Fitting a nanobody to a phosphopantetheine-binding protein

A surface that mixes oily and charged side chains poses a chemical problem: covering the oily groups is favorable, but stripping water from the charges beside them costs energy. The site on this phosphopantetheine-binding protein from Bacillales is such a surface, part helix and part loop.

Target sequence: MNINVMDVLLEIIKKYYKQSSDIEINKNTKIKTLKFDSISFIRIIVEIEERLNIQFDDDFLLIEKYEILGDLEKYVLQKLNDSRT

Starting nanobody (VHH) sequence: QVQLQESGGGLVQPGGSLRLSCAASGSTSNYYLMGWYRQAPGKQREPVAISLASAPPLYAEPVKGRFTISRDNAQNKVYLQMNSLKPEDTAVYYCWLYDRESGRSSWGQGTQVTVSS

Structure prediction before any mutation:
């Protein structure tokens, strides 16, 4: 099964993104510009875990672990690869 | 399946305190999150406090320093101590459990908290 992780992340993020903005959201987007606080970020991670059947390490539930959306994508790709064995 | 039962809501004056309790029953894995969300009239349900397994709890900014979440893992209960309550804390408070192994969320029925003079 081929999964486009960035497309999944964008779909989930758009559910919780409340700013009316013309900013394109892509892998280079700084997560801080989306204005999620740490507790709201848990909702996004929960949905990623549910959709992709992966489990984040506890320390990586914290928004501070990621600077840009591409960092989150790389981590999710790593967890997907780890679950394939 | 997990079932959640909240208690401890009620009417309280501004500056007062309430302690919410939530008991989980049924089967859970060893890896789950528990927490509290709230929904004020006409607003979307929002997270209030989440207990993490290996890290300090997370709190929404408006409740930091006033609310404290705690967990009794032996009894599968979570508590929310709410101090210095304000009218804007008025909402239905929902207990939430997320089983990280199954990827499933469970919600309680909610308990009303009303802060009014």
């Amino acid at each position: 099964m081929n999964i486009n992780v960035m497309d999944v992340l964008l779909e989930i993020i758009k559910k919780y993104y409340k700013q009316s903005s013309d900013i394109e959201i892509n892998k280079n987007t700084k997560i801080k510009t989306l204005k999620f606080d740490s507790i709201s970020f848990i909702r996004i991670i929960v949905e990623i875990e549910e959709r992709l059947n992966i489990q984040f390490d506890d320390d990586f539930l914290l928004i501070e672990k990621y600077e840009i959306l591409g960092d989150l994508e790389k981590y999710v790709l790593q967890k997907l690869n780890d679950s394939r064995t | 399946q997990v079932q959640l039962q909240e208690s401890g809501g009620g009417l309280v004056q501004p500056g007062g305190s309430l302690r919410l309790s939530c008991a989980a029953s049924g089967s859970t894995s060893n890896y789950y999150l528990m927490g509290w969300y709230r929904q004020a009239p006409g607003k979307q349900r929002e997270p209030v406090a989440i207990s993490l397994a290996s890290a300090p709890p997370l709190y929404a900014e408006p409740v930091k320093g006033r609310f404290t979440i705690s967990r009794d893992n032996a009894q599968n209960k979570v508590y929310l101590q709410m101090n210095s309550l304000k009218p804007e804390d008025t909402a239905v408070y929902y207990c939430w459990l997320y089983d990280r192994e199954s990827g499933r969320s469970s919600w309680g029925q909610g308990t009303q908290v009303t802060v009014s003079s």

Residues are numbered sequentially along each chain, not by an antibody scheme. Each step alters the nanobody and is compared with the current lead, the best design up to that point. All structures and effects on binding described here are computed predictions, not laboratory measurements.

1. What does R100Y in CDR3 do? Prediction: Modelled affinity falls sharply. The binder's Arg100 forms salt bridges with target Glu49 and Asp58, makes backbone hydrogen bonds with Gln55 and Phe56, and rests against Leu61. With tyrosine, no reliable binding pose emerges, probably because a neutral ring cannot balance the acidic side chains. The starting design remains the current lead.

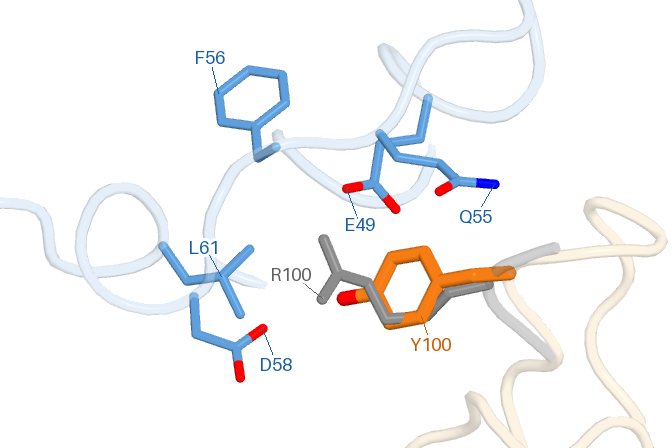
R100Y laid onto the earlier pose, with the old side chain gray, the new one orange, and target Glu49, Gln55, Phe56, Asp58 and Leu61 blue. These views use one predicted model apiece and draw its polar contacts as dashes; the text counts only contacts that most of the models share.

2. How does L58W in CDR2 fare? Prediction: There is a large fall in predicted affinity. The binder's Leu58 lies against target Ser38, Ile39 and Ile42, whereas the tryptophan variant cannot be placed with confidence. The indole may be too bulky for this stretch of helix. Leucine stays.

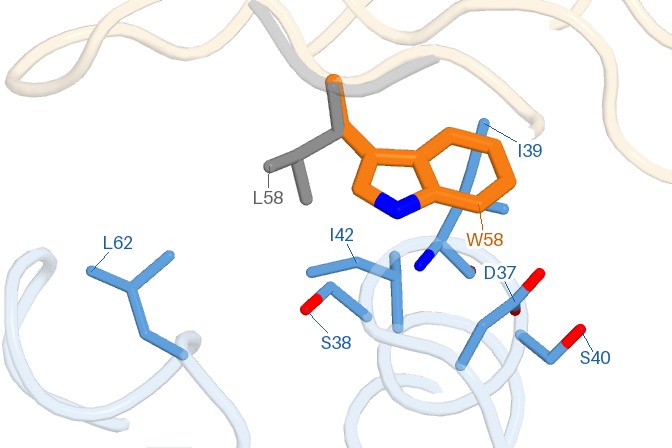
L58W laid onto the earlier pose, near target Ser38, Ile39 and Ile42.

3. What follows from S54K in CDR2 together with S105Y in CDR3? Prediction: Computed affinity falls. In the current lead, Ser54 hydrogen-bonds to target Asp58, and Ser105 only grazes target Glu50. The variant's pose is uncertain, and this step alone cannot apportion the loss. Neither replacement is kept.

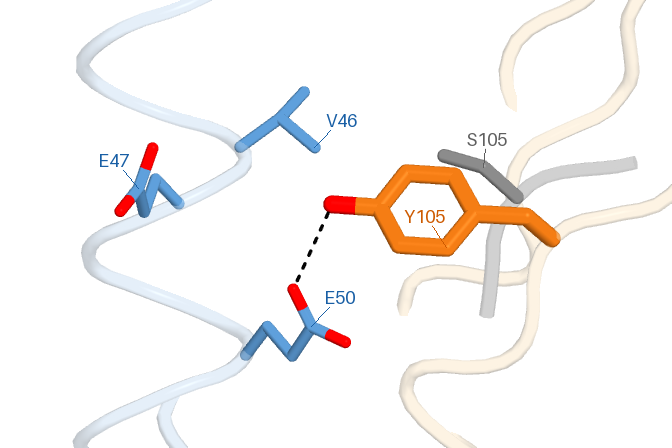
S105Y beside target Val46, Glu47 and Glu50.

4. What does S54K do alone? Prediction: Expected affinity is about unchanged. The hydrogen bond to target Asp58 gives way to a faint contact, with no salt bridge despite the opposite charges. This suggests that the loss in step 3 comes from S105Y, alone or in combination. The current lead stands.

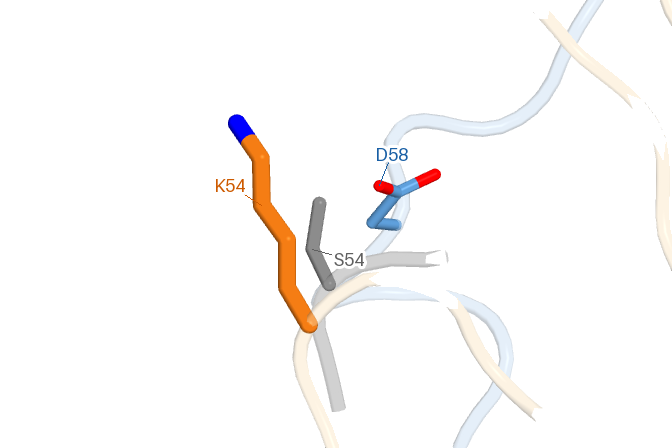
S54K beside target Asp58.

5. How does Y59K in CDR2 affect binding? Prediction: Affinity falls in the model. The binder's Tyr59 only brushes target Ile39, yet the lysine variant has no dependable pose. So slight a contact does not explain the result. Tyrosine is retained.

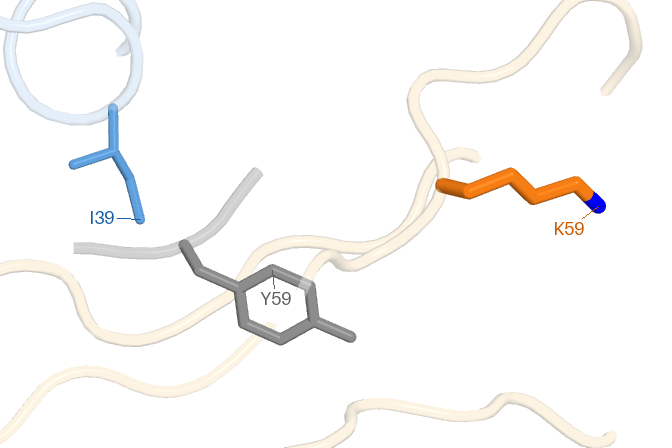
Y59K laid onto the earlier pose, near target Ile39.

6. What happens with S105I? Prediction: The replacement lowers predicted affinity. Where serine scarcely reaches target Glu50, isoleucine presses against both Val46 and Glu50, and the binder's Arg100 gains packing with target Gln55. Covering a carboxylate without offering a hydrogen bond may cost more than the added contact returns. Isoleucine is not kept.

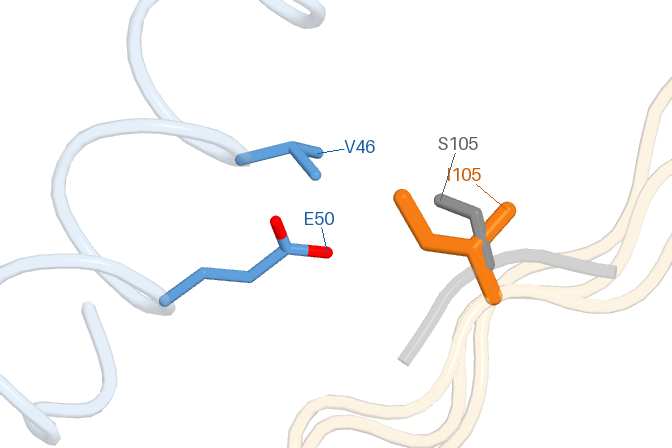
S105I with target Val46 and Glu50.

7. What comes of pairing I50V and A53Q in CDR2? Prediction: Modelled affinity holds about level. The binder's Ile50 touches target Ile39 and Ile42, while the shorter valine reaches only Ile39. Its Ala53 skims target Asp58, and glutamine finds no lasting partner. The pair appears tolerated but is not carried forward.

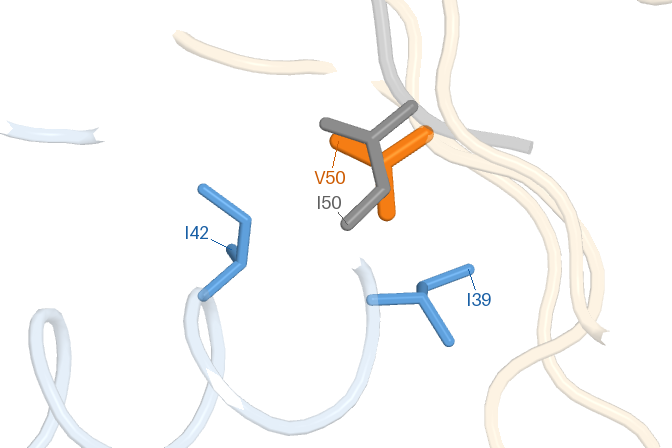
I50V with target Ile39 and Ile42.

8. How does the design respond to Y98L in CDR3? Prediction: Its computed affinity falls. The binder's Tyr98 lies across target Val46, Glu49 and Glu50 and hydrogen-bonds to Glu49, while leucine leaves the pose in doubt. A ring tipped with a hydroxyl plausibly suits this border between nonpolar and acidic surface. Tyrosine stays.

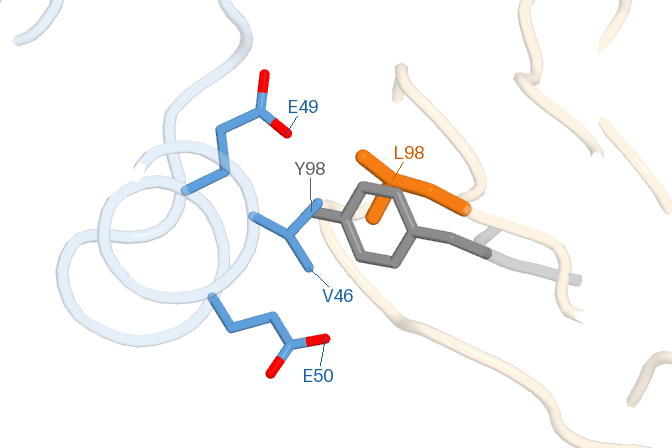
Y98L with target Val46, Glu49 and Glu50.

9. What is the effect of L58I? Prediction: A fall in predicted affinity follows. Isoleucine meets target Ser38, Ile39 and Ile42 just as leucine does, so the contacts do not account for the loss. Branching nearer the backbone may fit less comfortably. The current lead is unchanged.

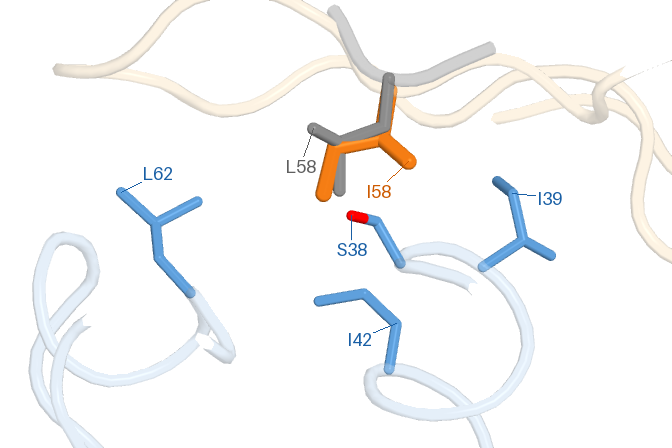
L58I with target Ser38, Ile39, Ile42 and Leu62.

10. What do S54N and R100K do together? Prediction: Expected affinity hardly moves. Lysine keeps the salt bridge to target Glu49 and the hydrogen bond to the Phe56 backbone, but loses arginine's links to Asp58, Gln55 and Leu61. Asparagine preserves serine's hydrogen bond to target Asp58 and adds packing and a backbone hydrogen bond there. The retained positive charge may suffice, or asparagine may offset a loss. Neither replacement is adopted.

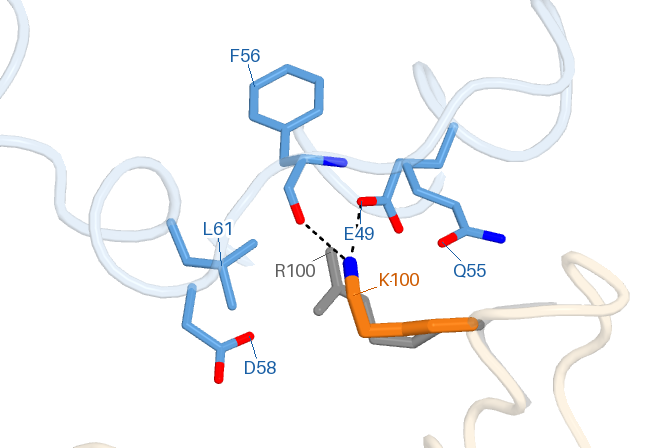
R100K with target Glu49, Phe56 and Asp58.

11. How does R100L fare? Prediction: Computed affinity falls steeply. Arginine's network around target Glu49 and Asp58 gives way to a complex with no trustworthy pose. As with tyrosine, an uncharged side chain seems a poor partner for these acids. Arginine remains.

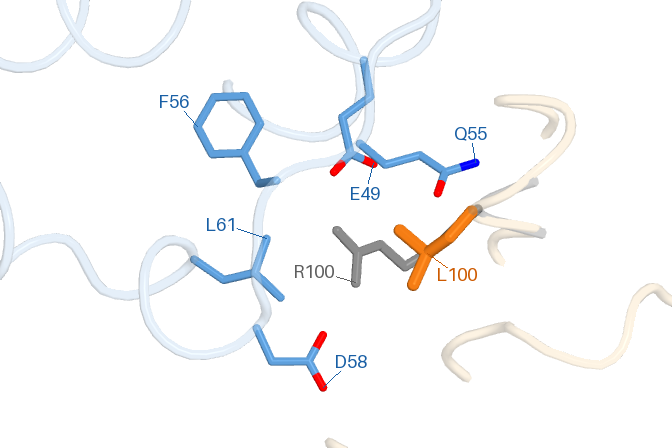
R100L laid onto the earlier pose, near target Glu49, Asp58 and Leu61.

12. What results from A55I in CDR2 together with S105Q? Prediction: Modelled affinity rises. The binder's Ala55 has no stable contact, but isoleucine reaches target Leu62. Glutamine turns serine's faint touch on target Glu50 into a hydrogen bond and also leans on Val46. Both matches make chemical sense, hydrocarbon with hydrocarbon and amide with carboxylate, but neither can be credited alone. This variant becomes the current lead.

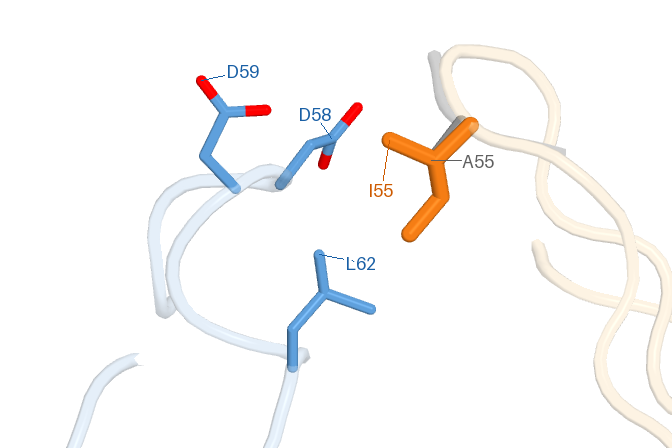
A55I with target Asp58, Asp59 and Leu62.

13. What does Y98G do? Prediction: Affinity is predicted to fall. Tyrosine's contacts with target Val46, Glu49 and Glu50 shrink to a trace at Val46. The binder's Leu52 and Trp107 gain contact with target Ile42 and Arg43, respectively. Meanwhile its Pro47 leaves target Arg43, its Leu58 leaves target Ile42, and its Gln105 loses the hydrogen bond to target Glu50. The ring may help seat the whole interface, and it is retained.

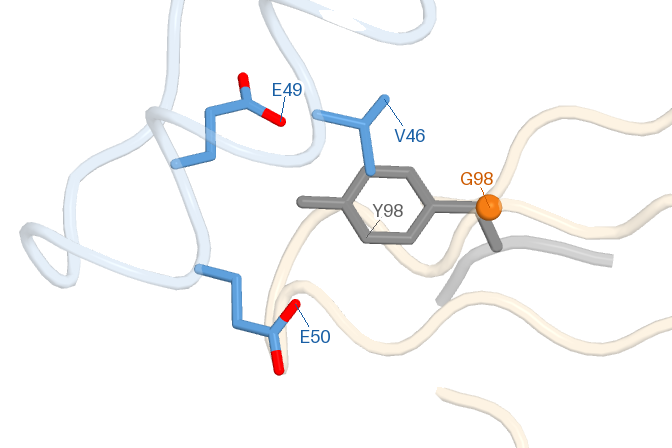
Y98G with target Val46, Glu49 and Glu50.

14. What happens with R100S? Prediction: The fall in computed affinity is large. Serine makes only glancing contact with target Glu49, Ile54 and Gln55, and arginine's salt bridges and hydrogen bonds vanish. Polarity without reach or charge is apparently not enough. The current lead stands.

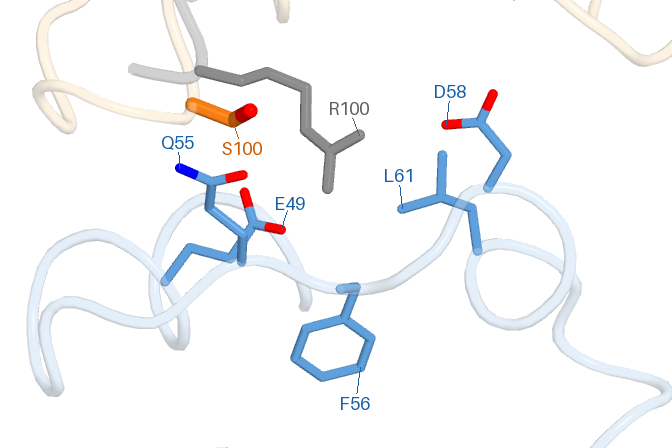
R100S with target Glu49, Gln55 and Asp58.

15. How do E101W and Q105G in CDR3 fare together? Prediction: Expected affinity falls a long way. The binder's Glu101 grazes target Gln55 and its Gln105 engages target Val46 and Glu50, but neither new residue holds a contact. The binder also loses the hydrogen bond from Tyr31 to target Asp58, along with the packing of Pro47 against target Arg43 and Leu58 against target Ile39. Losing glutamine plausibly contributes, though the effects cannot be separated. Both replacements are dropped.

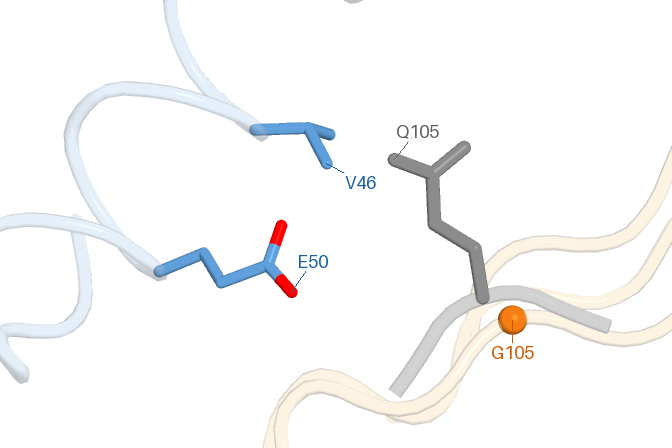
Q105G with target Val46 and Glu50.

16. What is the effect of L58H? Prediction: It brings a fall in modelled affinity. Histidine still meets target Ser38 and Ile42 and adds a hydrogen bond to Ser38, but gives up Ile39. The binder's Gln105 also loses its packing with target Val46. The new bond seems not to repay the loss of leucine's nonpolar fit, and leucine stays.

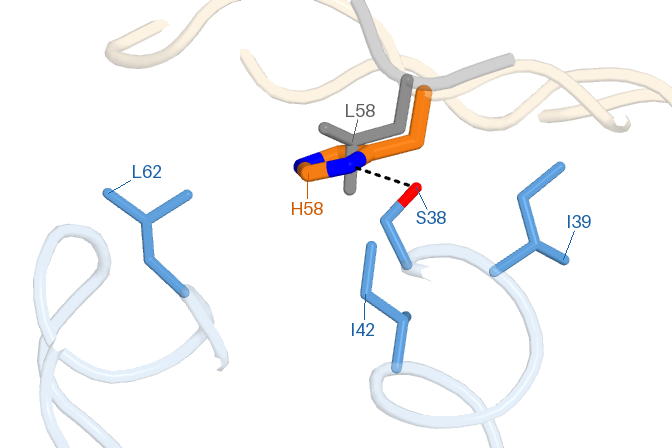
L58H with target Ser38, Ile39 and Ile42.

17. How does the design respond to L33F in CDR1? Prediction: Its computed affinity rises. The binder's Leu33 just brushes target Ile42, whereas phenylalanine settles against target Leu61. The binder's Arg100 shifts its packing from that leucine to target Gln55. The larger ring probably covers nonpolar surface beyond leucine's reach. L33F joins the current lead.

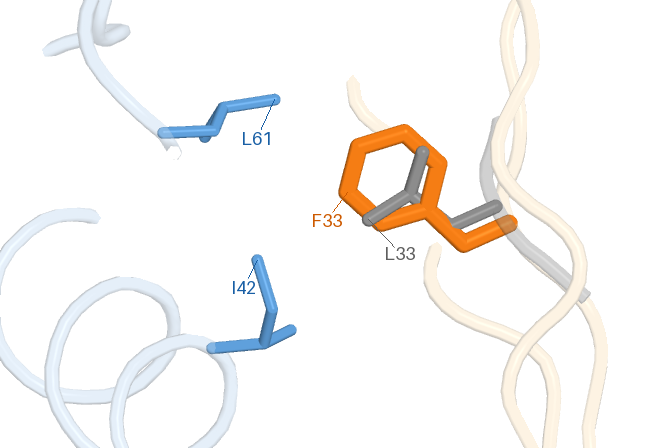
L33F with target Ile42 and Leu61.

18. What comes of W96F in CDR3? Prediction: Affinity is expected to fall sharply. The binder's Trp96 rests on target Val46, while phenylalanine keeps no consistent contact. At target Arg43, the binder's Tyr37 gains packing and its Arg45 loses a backbone hydrogen bond. The smaller ring likely cannot span the gap to the helix. Tryptophan is kept.

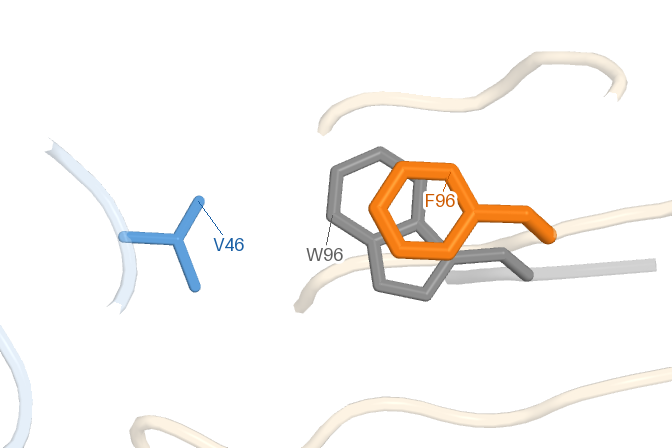
W96F beside target Val46.

19. What does G103R in CDR3 do? Prediction: A rise in modelled affinity follows. Glycine hardly meets target Glu50, while arginine stretches along Glu49, Glu50 and Asn53 and hydrogen-bonds to Asn53. Its length probably supplies useful contact, and its charge may suit the acidic surroundings, although no salt bridge appears. G103R is carried forward.

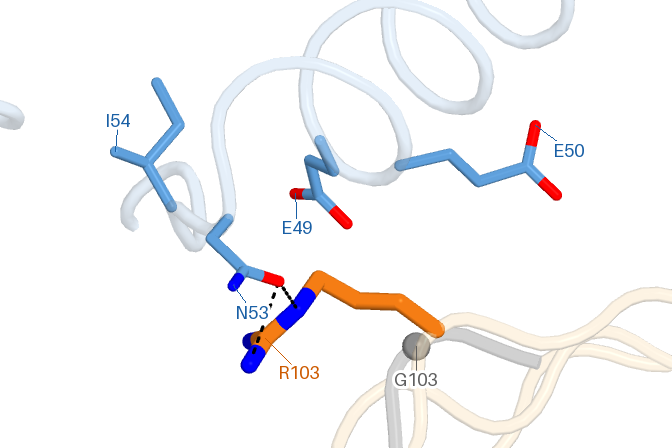
G103R with target Glu49, Glu50, Asn53 and Ile54.

The best design overall carries L33F, A55I, G103R and S105Q. Its predicted affinity is far above that of the start, and its interface is modelled with confidence.

Final sequence: QVQLQESGGGLVQPGGSLRLSCAASGSTSNYYFMGWYRQAPGKQREPVAISLASIPPLYAEPVKGRFTISRDNAQNKVYLQMNSLKPEDTAVYYCWLYDRESRRQSWGQGTQVTVSS

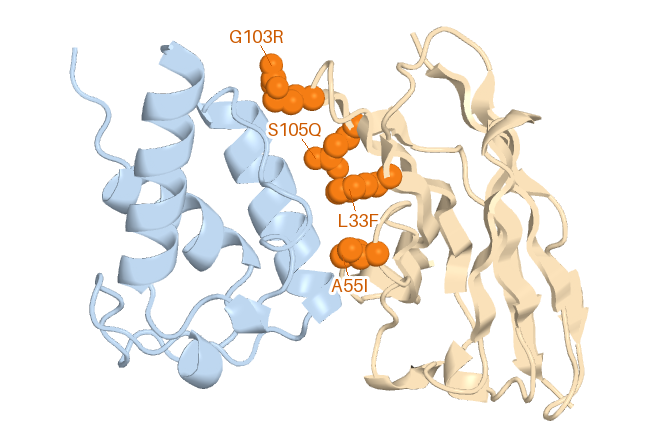
The whole final complex, with the target pale blue, the binder pale orange, and side chains that differ from the start as orange spheres.

On the acidic part of the site, the predictions favor a long, positive side chain at binder position 100, where arginine bridges target Glu49 and Asp58. Lysine is tolerated in the company of S54N. Nearby, they favor residues that both pack and donate hydrogen bonds: the binder's Tyr98 to target Glu49, its Arg103 to target Asn53, and its Gln105 to target Glu50.

On the nonpolar part, they favor closely fitted hydrophobic shapes: the binder's Trp96 on target Val46, its Leu58 on target Ile39 and Ile42, its Phe33 on target Ile42 and Leu61, and its Ile55 on target Leu61 and Leu62. The binder's Ile55 and Gln105 are supported only as a pair, and its positions 50, 53 and 54 appear more forgiving. The predictions argue against an uncharged residue at binder position 100, smaller side chains at 96 or 98, departures from leucine at 58, lysine at 59, and isoleucine or probably tyrosine at 105.